Target, a GIY-YIG domain-containing protein: MFYVYVLKCRDDSLYTGYTNDIKKRLKMHNDGKASKYTRSRRPVKLIAQWPFKNKSEAMKHEIKFKALPRKEKIKSIERCF

Starting antibody Fv, with VH and VL each numbered sequentially: VH: QVQLVQSGAEVKKPGASVKVSCKGSGYDFDDLATHWVRQAPGQRLEWIGEIFIEYDTAYYNQKFKGRVTLTVDISASTAYMELSSLRSEDTAVYYCARLYFGDDVNDLRWVWGQGTLVTVSS VL: DVVMTQSPLSLPVTPGEPASISCRSSQSVLLFPFFNLLNWYLQKPGQSPQLLIYGASIRESGVPDRFSGSGSGTDFTLKISRVEAEDVGVYYCMQTVQDPYTFGQGTKVEIK

Computed backbone of the complex, before any changes:
Amino acid sequence: MFYVYVLKCRDDSLYTGYTNDIKKRLKMHNDGKASKYTRSRRPVKLIAQWPFKNKSEAMKHEIKFKALPRKEKIKSIERCF
Amino acid sequence: QVQLVQSGAEVKKPGASVKVSCKGSGYDFDDLATHWVRQAPGQRLEWIGEIFIEYDTAYYNQKFKGRVTLTVDISASTAYMELSSLRSEDTAVYYCARLYFGDDVNDLRWVWGQGTLVTVSS
Amino acid sequence: DVVMTQSPLSLPVTPGEPASISCRSSQSVLLFPFFNLLNWYLQKPGQSPQLLIYGASIRESGVPDRFSGSGSGTDFTLKISRVEAEDVGVYYCMQTVQDPYTFGQGTKVEIK
Repeated sequence: MFYVYVLKCRDDSLYTGYTNDIKKRLKMHNDGKASKYTRSRRPVKLIAQWPFKNKSEAMKHEIKFKALPRKEKIKSIERCF
Repeated sequence: QVQLVQSGAEVKKPGASVKVSCKGSGYDFDDLATHWVRQAPGQRLEWIGEIFIEYDTAYYNQKFKGRVTLTVDISASTAYMELSSLRSEDTAVYYCARLYFGDDVNDLRWVWGQGTLVTVSS
Repeated sequence: DVVMTQSPLSLPVTPGEPASISCRSSQSVLLFPFFNLLNWYLQKPGQSPQLLIYGASIRESGVPDRFSGSGSGTDFTLKISRVEAEDVGVYYCMQTVQDPYTFGQGTKVEIK
């Protein structure tokens, strides 16, 4: 099971990634061990996660989500709750 | 504590307008939308629309297009819904709602205002 | 608009017994292979709506595990394994797959 996830950074920017282990990946981000983008913008907060069957499907949706304008990203997140 | 407090009940005549306020507290009034939903007596819930702080972007139920305006005053942490050309069928309780994230998605909840009764009668 | 249809509209129950509420959408609410944009709300008498279930099956924080949601695409079910007196109110399904967001007619659950 793979996940596309969205983090809200300290500066209110959004980071999108994919992983097979949300808890481990979130800890890595907050430990400064995951991405240089999030390292300088800690702490980060998980605000969305979406499950997919496999890595390929998760990657497709990550790419599509990243391309959205910020307001469409937020609307897409809110619609899921 | 995160809460939304709405303005008080209103009585209006047909053809008038009403503006309902929704003040947020206990959390940054930022990039999440404020949603508006109404419920006429004995009827189902009806989504009116939502507004995002960024760029004053609002999405409306087409049923209300041209009569409803959603706005935000960031400095007052307050969202507004204005409905014009009121008719008797607009009599309803109007709610605002916002999504709140605590420390992560597991501390997610919707926060609803207490509701504002708008009565339209001649 | 996506039409949401609930059944039954009135559901008298005996405390301790199970209850089941059906919701059908006029269009698929499936966003991804696993994620349905389908919520369940409870509105208790005199209160604002409260979210019970999102994503068709995911319980909101603090919602008792006697509530469960199931279904995919167009057909959904909310189950209460053992109804308690505090569960009285009107239950709504809601779709968020397209604007406008739309609700079912409501199912009034009451103690008989």

All structures and binding effects described here are predicted by computation, and none is measured in an experiment.

## Candidate 1

What does VH F101W, a larger ring in CDR-H3, do?

It scores level with the starting design, which remains the reference for comparison. Phenylalanine lies against target I47 and F81, whereas tryptophan keeps I47 and trades F81 for K8, apparently an even exchange.

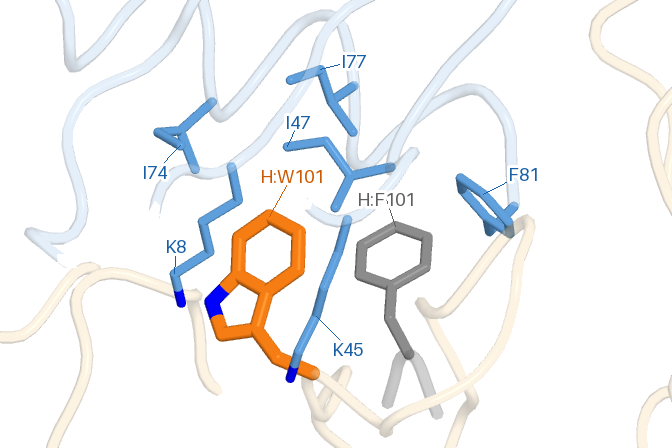
VH F101W with target K8, K45, I47, I74, I77 and F81, showing the old side chain in gray, the new in orange and the target in blue. The close-ups each come from a single predicted structure, whose polar contacts are dashed; the description keeps to bonds found in a majority of the models.

## Candidate 2

How does VH L108N + VL F35Y, in CDR-H3 and CDR-L1, fare?

The pair is predicted to stabilize the complex and becomes the reference. VH N108 still rests on target F81 and adds a hydrogen bond to the I47 backbone. VL Y35 gives up contact with target W50 but stays against C80 and bonds to its backbone. Nearby, VH F101 reaches target I77, and VH V105 reaches target A48. Both new polar groups find main-chain partners, a plausible benefit, though neither can be credited alone.

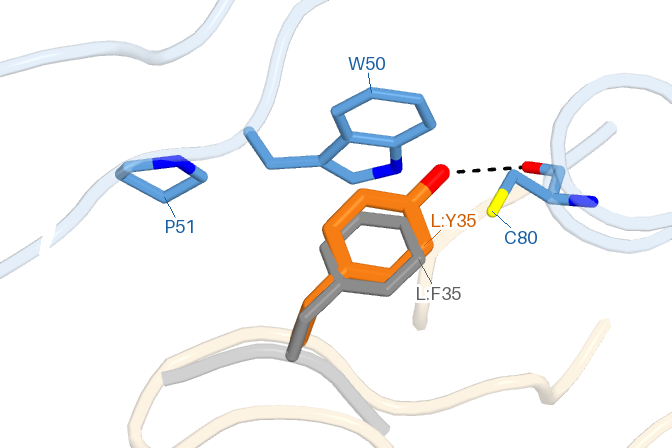
VL F35Y with target W50, P51 and C80.

## Candidate 3

What happens when VL F32S + VL F34G removes two rings from CDR-L1?

Predicted binding is about the same, so the reference stays. VL S32 keeps target F52 but loses W50 and H61. VL G34 only grazes target P51, where phenylalanine covered P51 and K53. New contacts may compensate: VL Y35 meets target P51, and VL D99 and Y101 engage target R79.

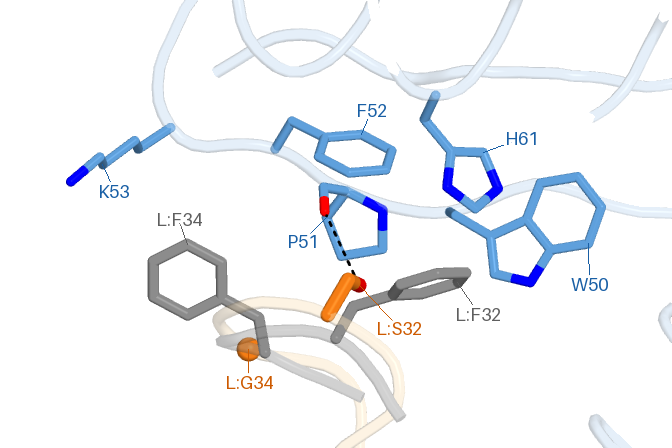
VL F32S + VL F34G with target W50, P51, F52, K53 and H61.

## Candidate 4

How does the complex respond to VL L37Y in CDR-L1?

The modelled interface improves, and the change is carried forward. Tyrosine preserves leucine's packing against target R79 and C80, while its longer, polar-tipped side chain adds a hydrogen bond to W50. Elsewhere, VL N39 settles against target F81, VL Y41 bonds to that residue's backbone, and VL D99 forms a salt bridge with target R79. These gains seem to outweigh a lost hydrogen bond between VL Y101 and target K75.

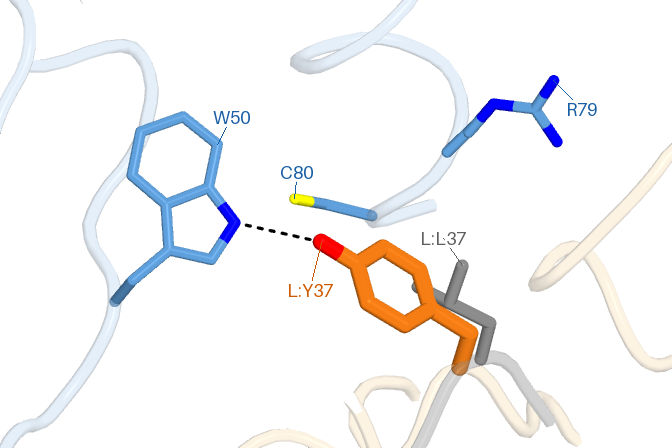
VL L37Y with target W50, R79 and C80.

## Candidate 5

What follows from removing a CDR-H3 charge with VH D104S?

Predicted stability holds steady, and the reference is retained. Aspartate and serine both merely brush target L46, suggesting that this charge contributes little to the interface.

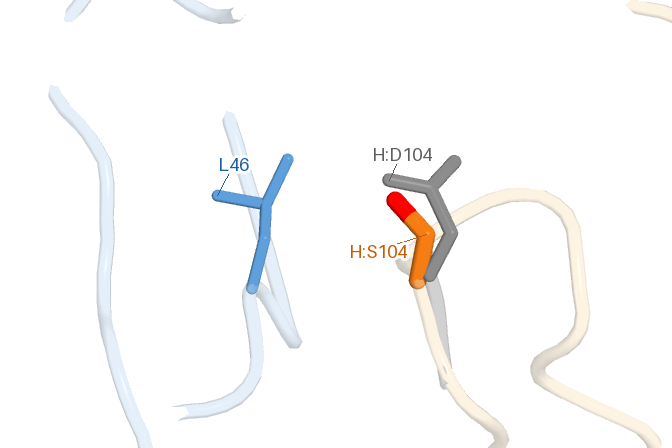
VH D104S beside target L46.

## Candidate 6

Where does VH F29Y + VL T96D, in CDR-H1 and CDR-L3, land?

It scores far below the reference and is dropped. In the reference, VH F29 contacts target K8, D12 and I74, while VL T96 holds target R79 through packing and hydrogen bonds. The candidate cannot be placed reliably on the target, so its contacts are unknown. Burying a new hydroxyl or charge could be costly, but the two changes cannot be separated.

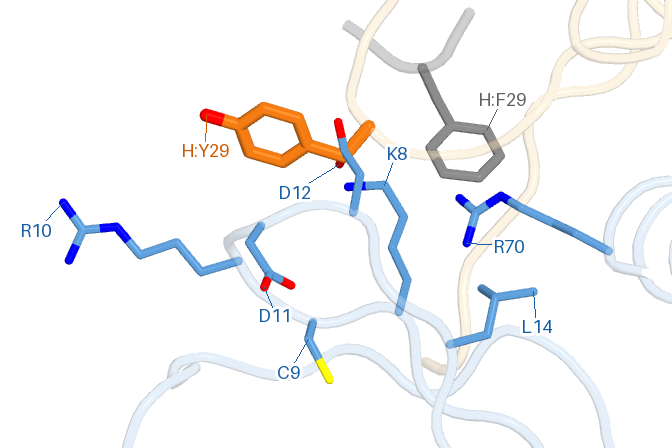
VH F29Y laid onto the reference pose, with target K8, C9, R10, D11, D12, L14 and R70.

## Candidate 7

What is the effect of VH E50Q + VH V105L, in CDR-H2 and CDR-H3?

The pair is predicted to be roughly neutral and is not adopted. VH Q50 replaces a salt bridge to target K75 with a hydrogen bond and packing, and removes a negative charge near target E78. VH L105 extends to target Q49 but loses the main-chain hydrogen bond with L46. The bond from VH N108 to target I47 also disappears. Reduced repulsion and wider packing may offset these losses.

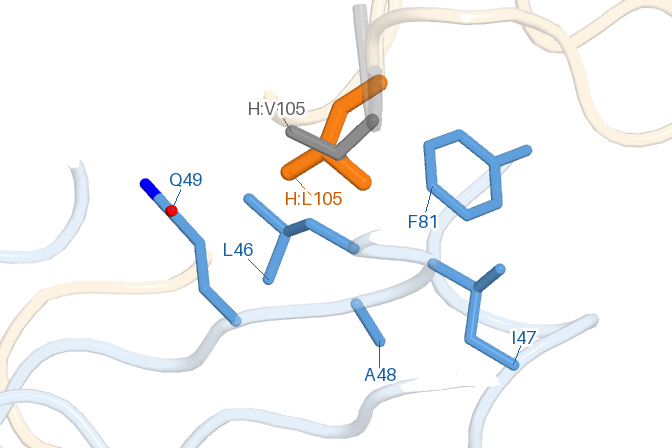
VH V105L with target L46, I47, A48, Q49 and F81.

## Candidate 8

What does one more carbon in CDR-L3, VL V97L, bring?

It is predicted to impair binding severely, so valine stays. Valine hardly reaches target R79, whereas the leucine backbone bonds to it, and VH G102 gains a backbone bond to target K45. However, target F81 loses its packing with VL N39 and its bond to VL Y41, and VH F101 leaves target K8. Disturbance around F81 may be responsible, but the local contacts do not explain so large a drop.

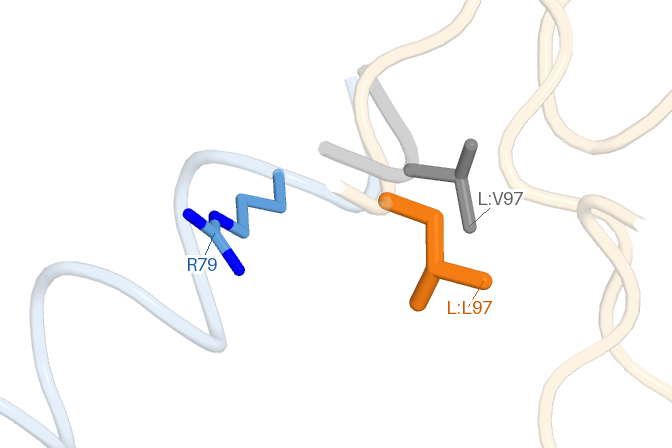
VL V97L beside target R79.

## Candidate 9

How do tryptophans in CDR-H2 and CDR-L3, VH T57W + VL D99W, perform?

The modelled interface deteriorates sharply, and the reference stands. VH T57 had a hydrogen bond to target K71, and VL D99 had salt bridges to target K75 and R79. The antibody now sits differently, with VH W57 on target M59 and VL W99 on target K60. Bulky, uncharged rings probably suit this basic patch less well than the small polar groups they replace.

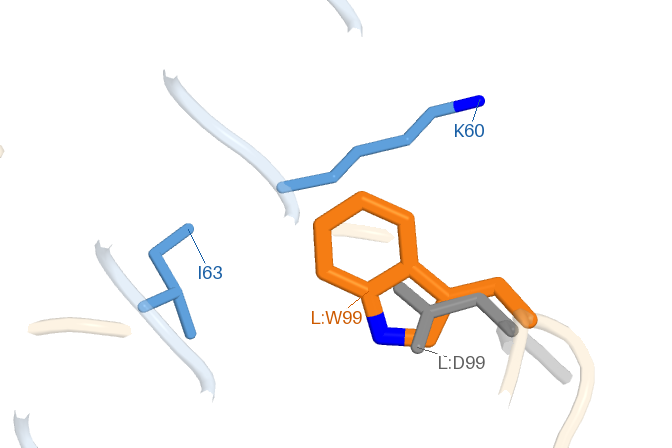
VL D99W with target K60 and I63, the reference binder laid onto the new pose.

## Candidate 10

What comes of VH Y55W + VH D103Q, in CDR-H2 and CDR-H3?

This candidate scores alongside the reference and is set aside. VH W55 covers target R70 as well as K71, and VL P33 picks up target W50. VH Q103, lacking a charge, forfeits the salt bridge to target K45. The added packing may balance that loss.

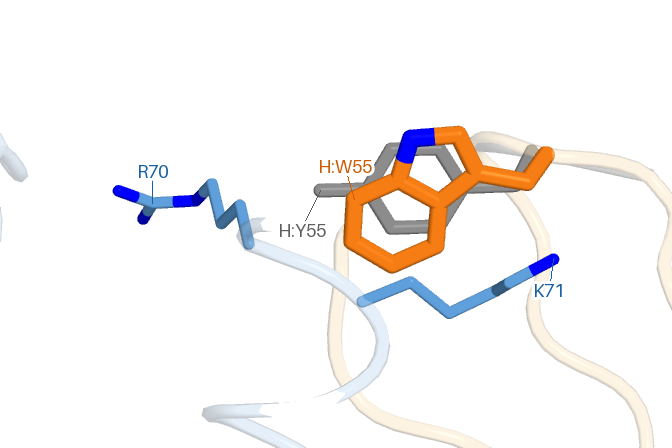
VH Y55W with target R70 and K71.

## Candidate 11

How does VH A33I in CDR-H1 compare?

It is predicted to destabilize the complex greatly and is discarded. Alanine's backbone forms a hydrogen bond with target E78, while the isoleucine variant yields no dependable binding arrangement. A backbone bond requires close approach, which a larger, branched side chain may obstruct.

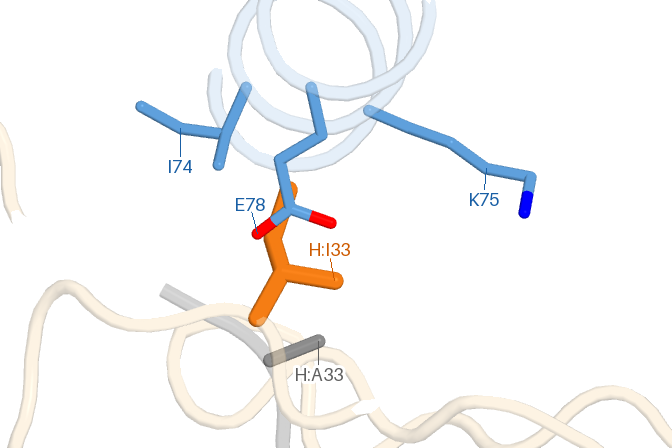
VH A33I laid onto the reference pose, with target I74, K75 and E78.

## Candidate 12

What results from VL F32N + VL E60A, in CDR-L1 and CDR-L2?

The pair scores above the reference and replaces it. VL N32 keeps contact with target F52 and loses H61, while VL position 60 has no consistent target partner before or after. The contacts do not explain the gain, and either change could be its source.

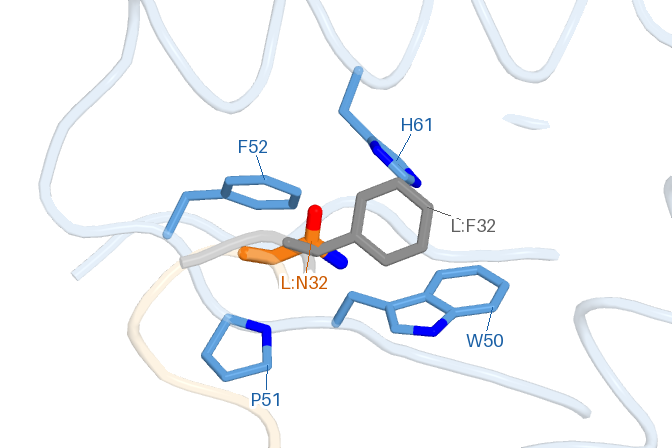
VL F32N with target W50, P51, F52 and H61.

## Candidate 13

What if VH Y55D + VL Y35F is made, restoring a starting residue in CDR-L1?

Modelled binding hardly moves, and both tyrosines stay. VH D55 exchanges packing on target R70 and K71 for a salt bridge to K71. VL F35 still covers target W50, P51 and C80 but has no hydroxyl to bond with the C80 backbone. One polar interaction may make up for the other.

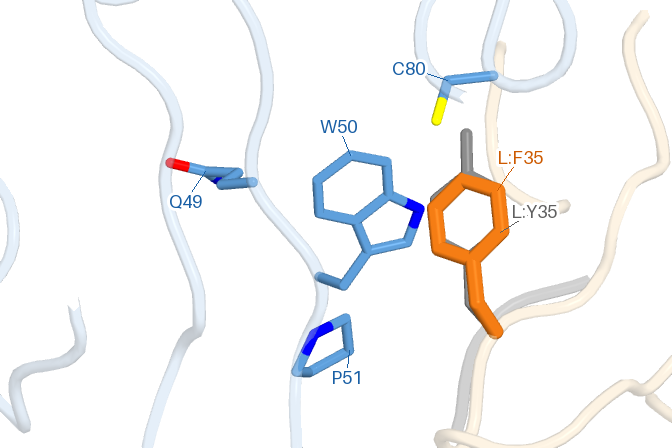
VL Y35F with target Q49, W50, P51 and C80.

## Candidate 14

How does VH Y55L + VL T96A, in CDR-H2 and CDR-L3, turn out?

It roughly ties with the reference, which is kept. VH L55 loses steady contact with target R70 and K71. VL A96 loses the hydroxyl's bond to target R79 but retains the packing and its own backbone bond. Meanwhile, VH E50 and W110 gain packing on target K75 and E78, respectively. Neither the ring nor the threonine hydroxyl appears essential.

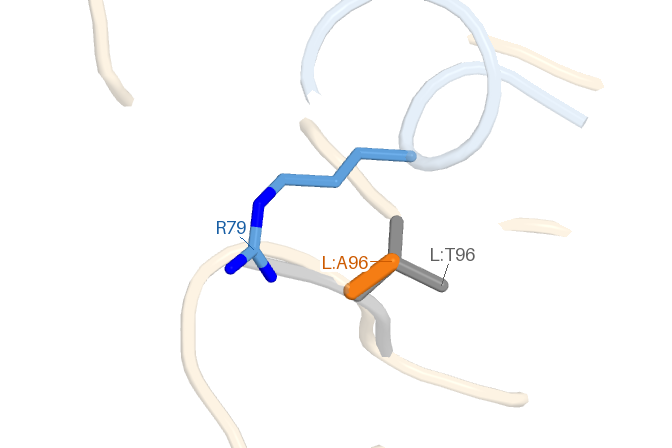
VL T96A beside target R79.

## Candidate 15

What do larger side chains in CDR-H1 and CDR-H2, VH D31Y + VH Y55W, do?

The complex is predicted to be about as stable as before, so neither is retained. VH Y31 trades a salt bridge with target R70 for packing on D12 and I74. VH W55 covers target R70 and K71 just as tyrosine does. A salt bridge gained between VH D103 and target K45 may help even things out.

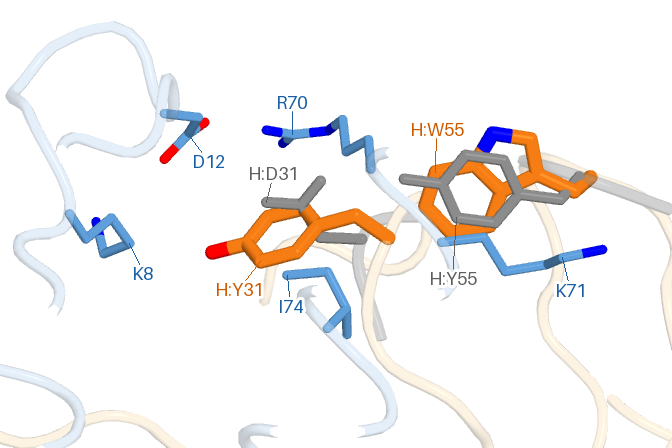
VH D31Y + VH Y55W with target K8, D12, R70, K71 and I74.

## Candidate 16

What is the outcome of VH G102Y in CDR-H3?

Tyrosine is predicted to impair binding heavily, and glycine remains. Either residue only skims target K45, but the neighbors suffer: VH F101 loses target K8, and VH V105 loses target A48 and its main-chain bond with L46. Glycine may permit a loop shape that bulky residues cannot adopt.

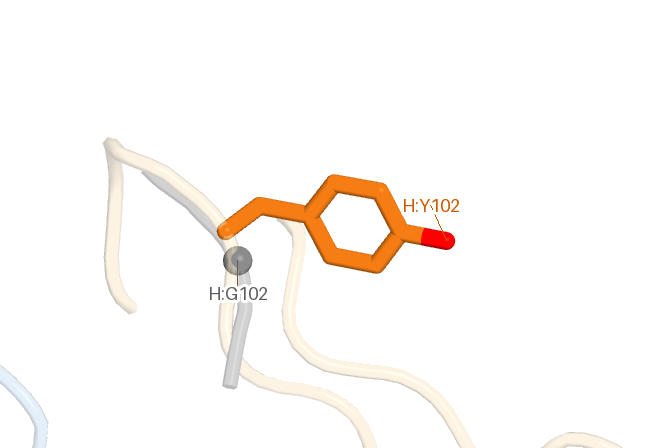
VH G102Y, with no target residue near enough to be drawn.

## Candidate 17

Where does VH Y55D + VH F101L, in CDR-H2 and CDR-H3, stand?

It scores on a par with the reference and does not replace it. VH D55 again forms a salt bridge with target K71. The smaller VH L101 keeps target I47 but loses K8 and I77, while VL V97 gains a backbone bond to target R79. A hydrophobic contact with target I47, shared by all three residues tried at VH 101, may be enough there.

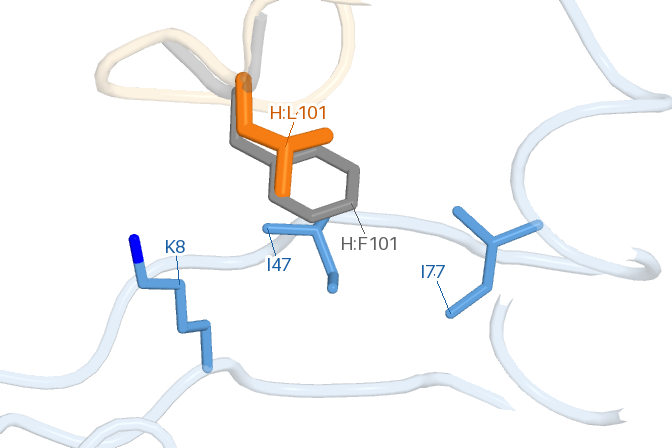
VH F101L with target K8, I47 and I77.

## Candidate 18

How does the interface take VH G102I + VL N32D, in CDR-H3 and CDR-L1?

The modelled interface deteriorates greatly, leaving the reference in place. VH I102 gains a backbone bond to target K45, but VH F101 loses target K8 and VH F52 loses target K71. VL D32 no longer rests on target F52 and brings a negative charge close to target E57. Loop strain, as suspected for VH G102Y, and charge repulsion could both contribute.

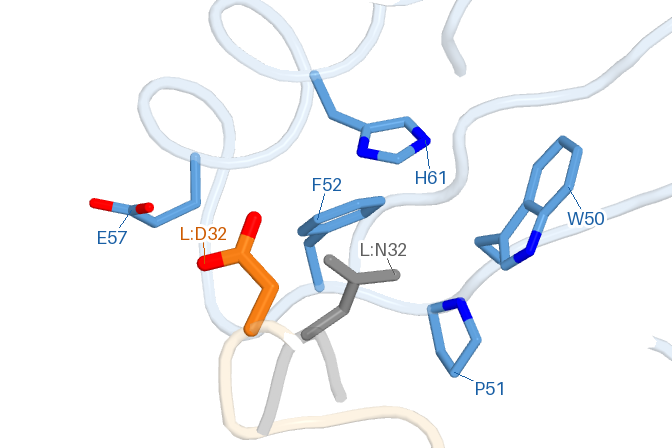
VL N32D with target W50, P51, F52, E57 and H61.

## The resulting design

Candidate 12 is the best overall and scores far above the starting design. It carries VH L108N + VL F32N + VL F35Y + VL L37Y + VL E60A.

Final sequence: VH: QVQLVQSGAEVKKPGASVKVSCKGSGYDFDDLATHWVRQAPGQRLEWIGEIFIEYDTAYYNQKFKGRVTLTVDISASTAYMELSSLRSEDTAVYYCARLYFGDDVNDNRWVWGQGTLVTVSS VL: DVVMTQSPLSLPVTPGEPASISCRSSQSVLLNPFYNYLNWYLQKPGQSPQLLIYGASIRASGVPDRFSGSGSGTDFTLKISRVEAEDVGVYYCMQTVQDPYTFGQGTKVEIK

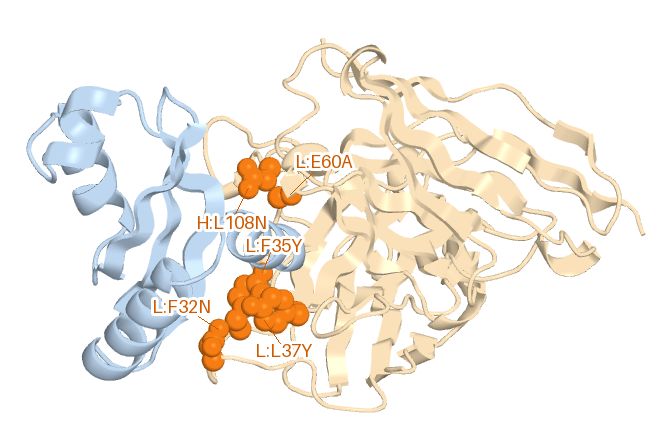
The final complex, with the target in pale blue, the binder in pale orange and side chains that differ from the start as orange spheres.

## What this target wants

The predictions favor polar and acidic partners for the target's charged helical face. VH T57 bonds to target K71, VH E50 pairs with target K75, and VL D99 bridges target K75 and R79. Target E78 is held by VH H35 and the backbone of a small residue, VH A33.

Around target F81 and I47, they favor hydrophobic packing from VH L99, F101, V105 and W110, with VL N39 and Y41 bonding to the F81 backbone. Nearby, they favor side chains that preserve packing while adding a hydrogen bond. The clearest case is VL Y37 with target W50; VH N108 and VL Y35, which reach the target's main chain, are supported as a pair.

VH 55 accepts varied chemistry, VH 101 accepts several hydrophobic residues, and VL 32 can be small and neutral. The predictions argue against extra bulk at VH A33, VH G102 and VL V97. On the less certain evidence of paired changes, they also discourage aspartate at VL 32 or VL 96, tyrosine at VH 29, and tryptophan in place of VH T57 and VL D99.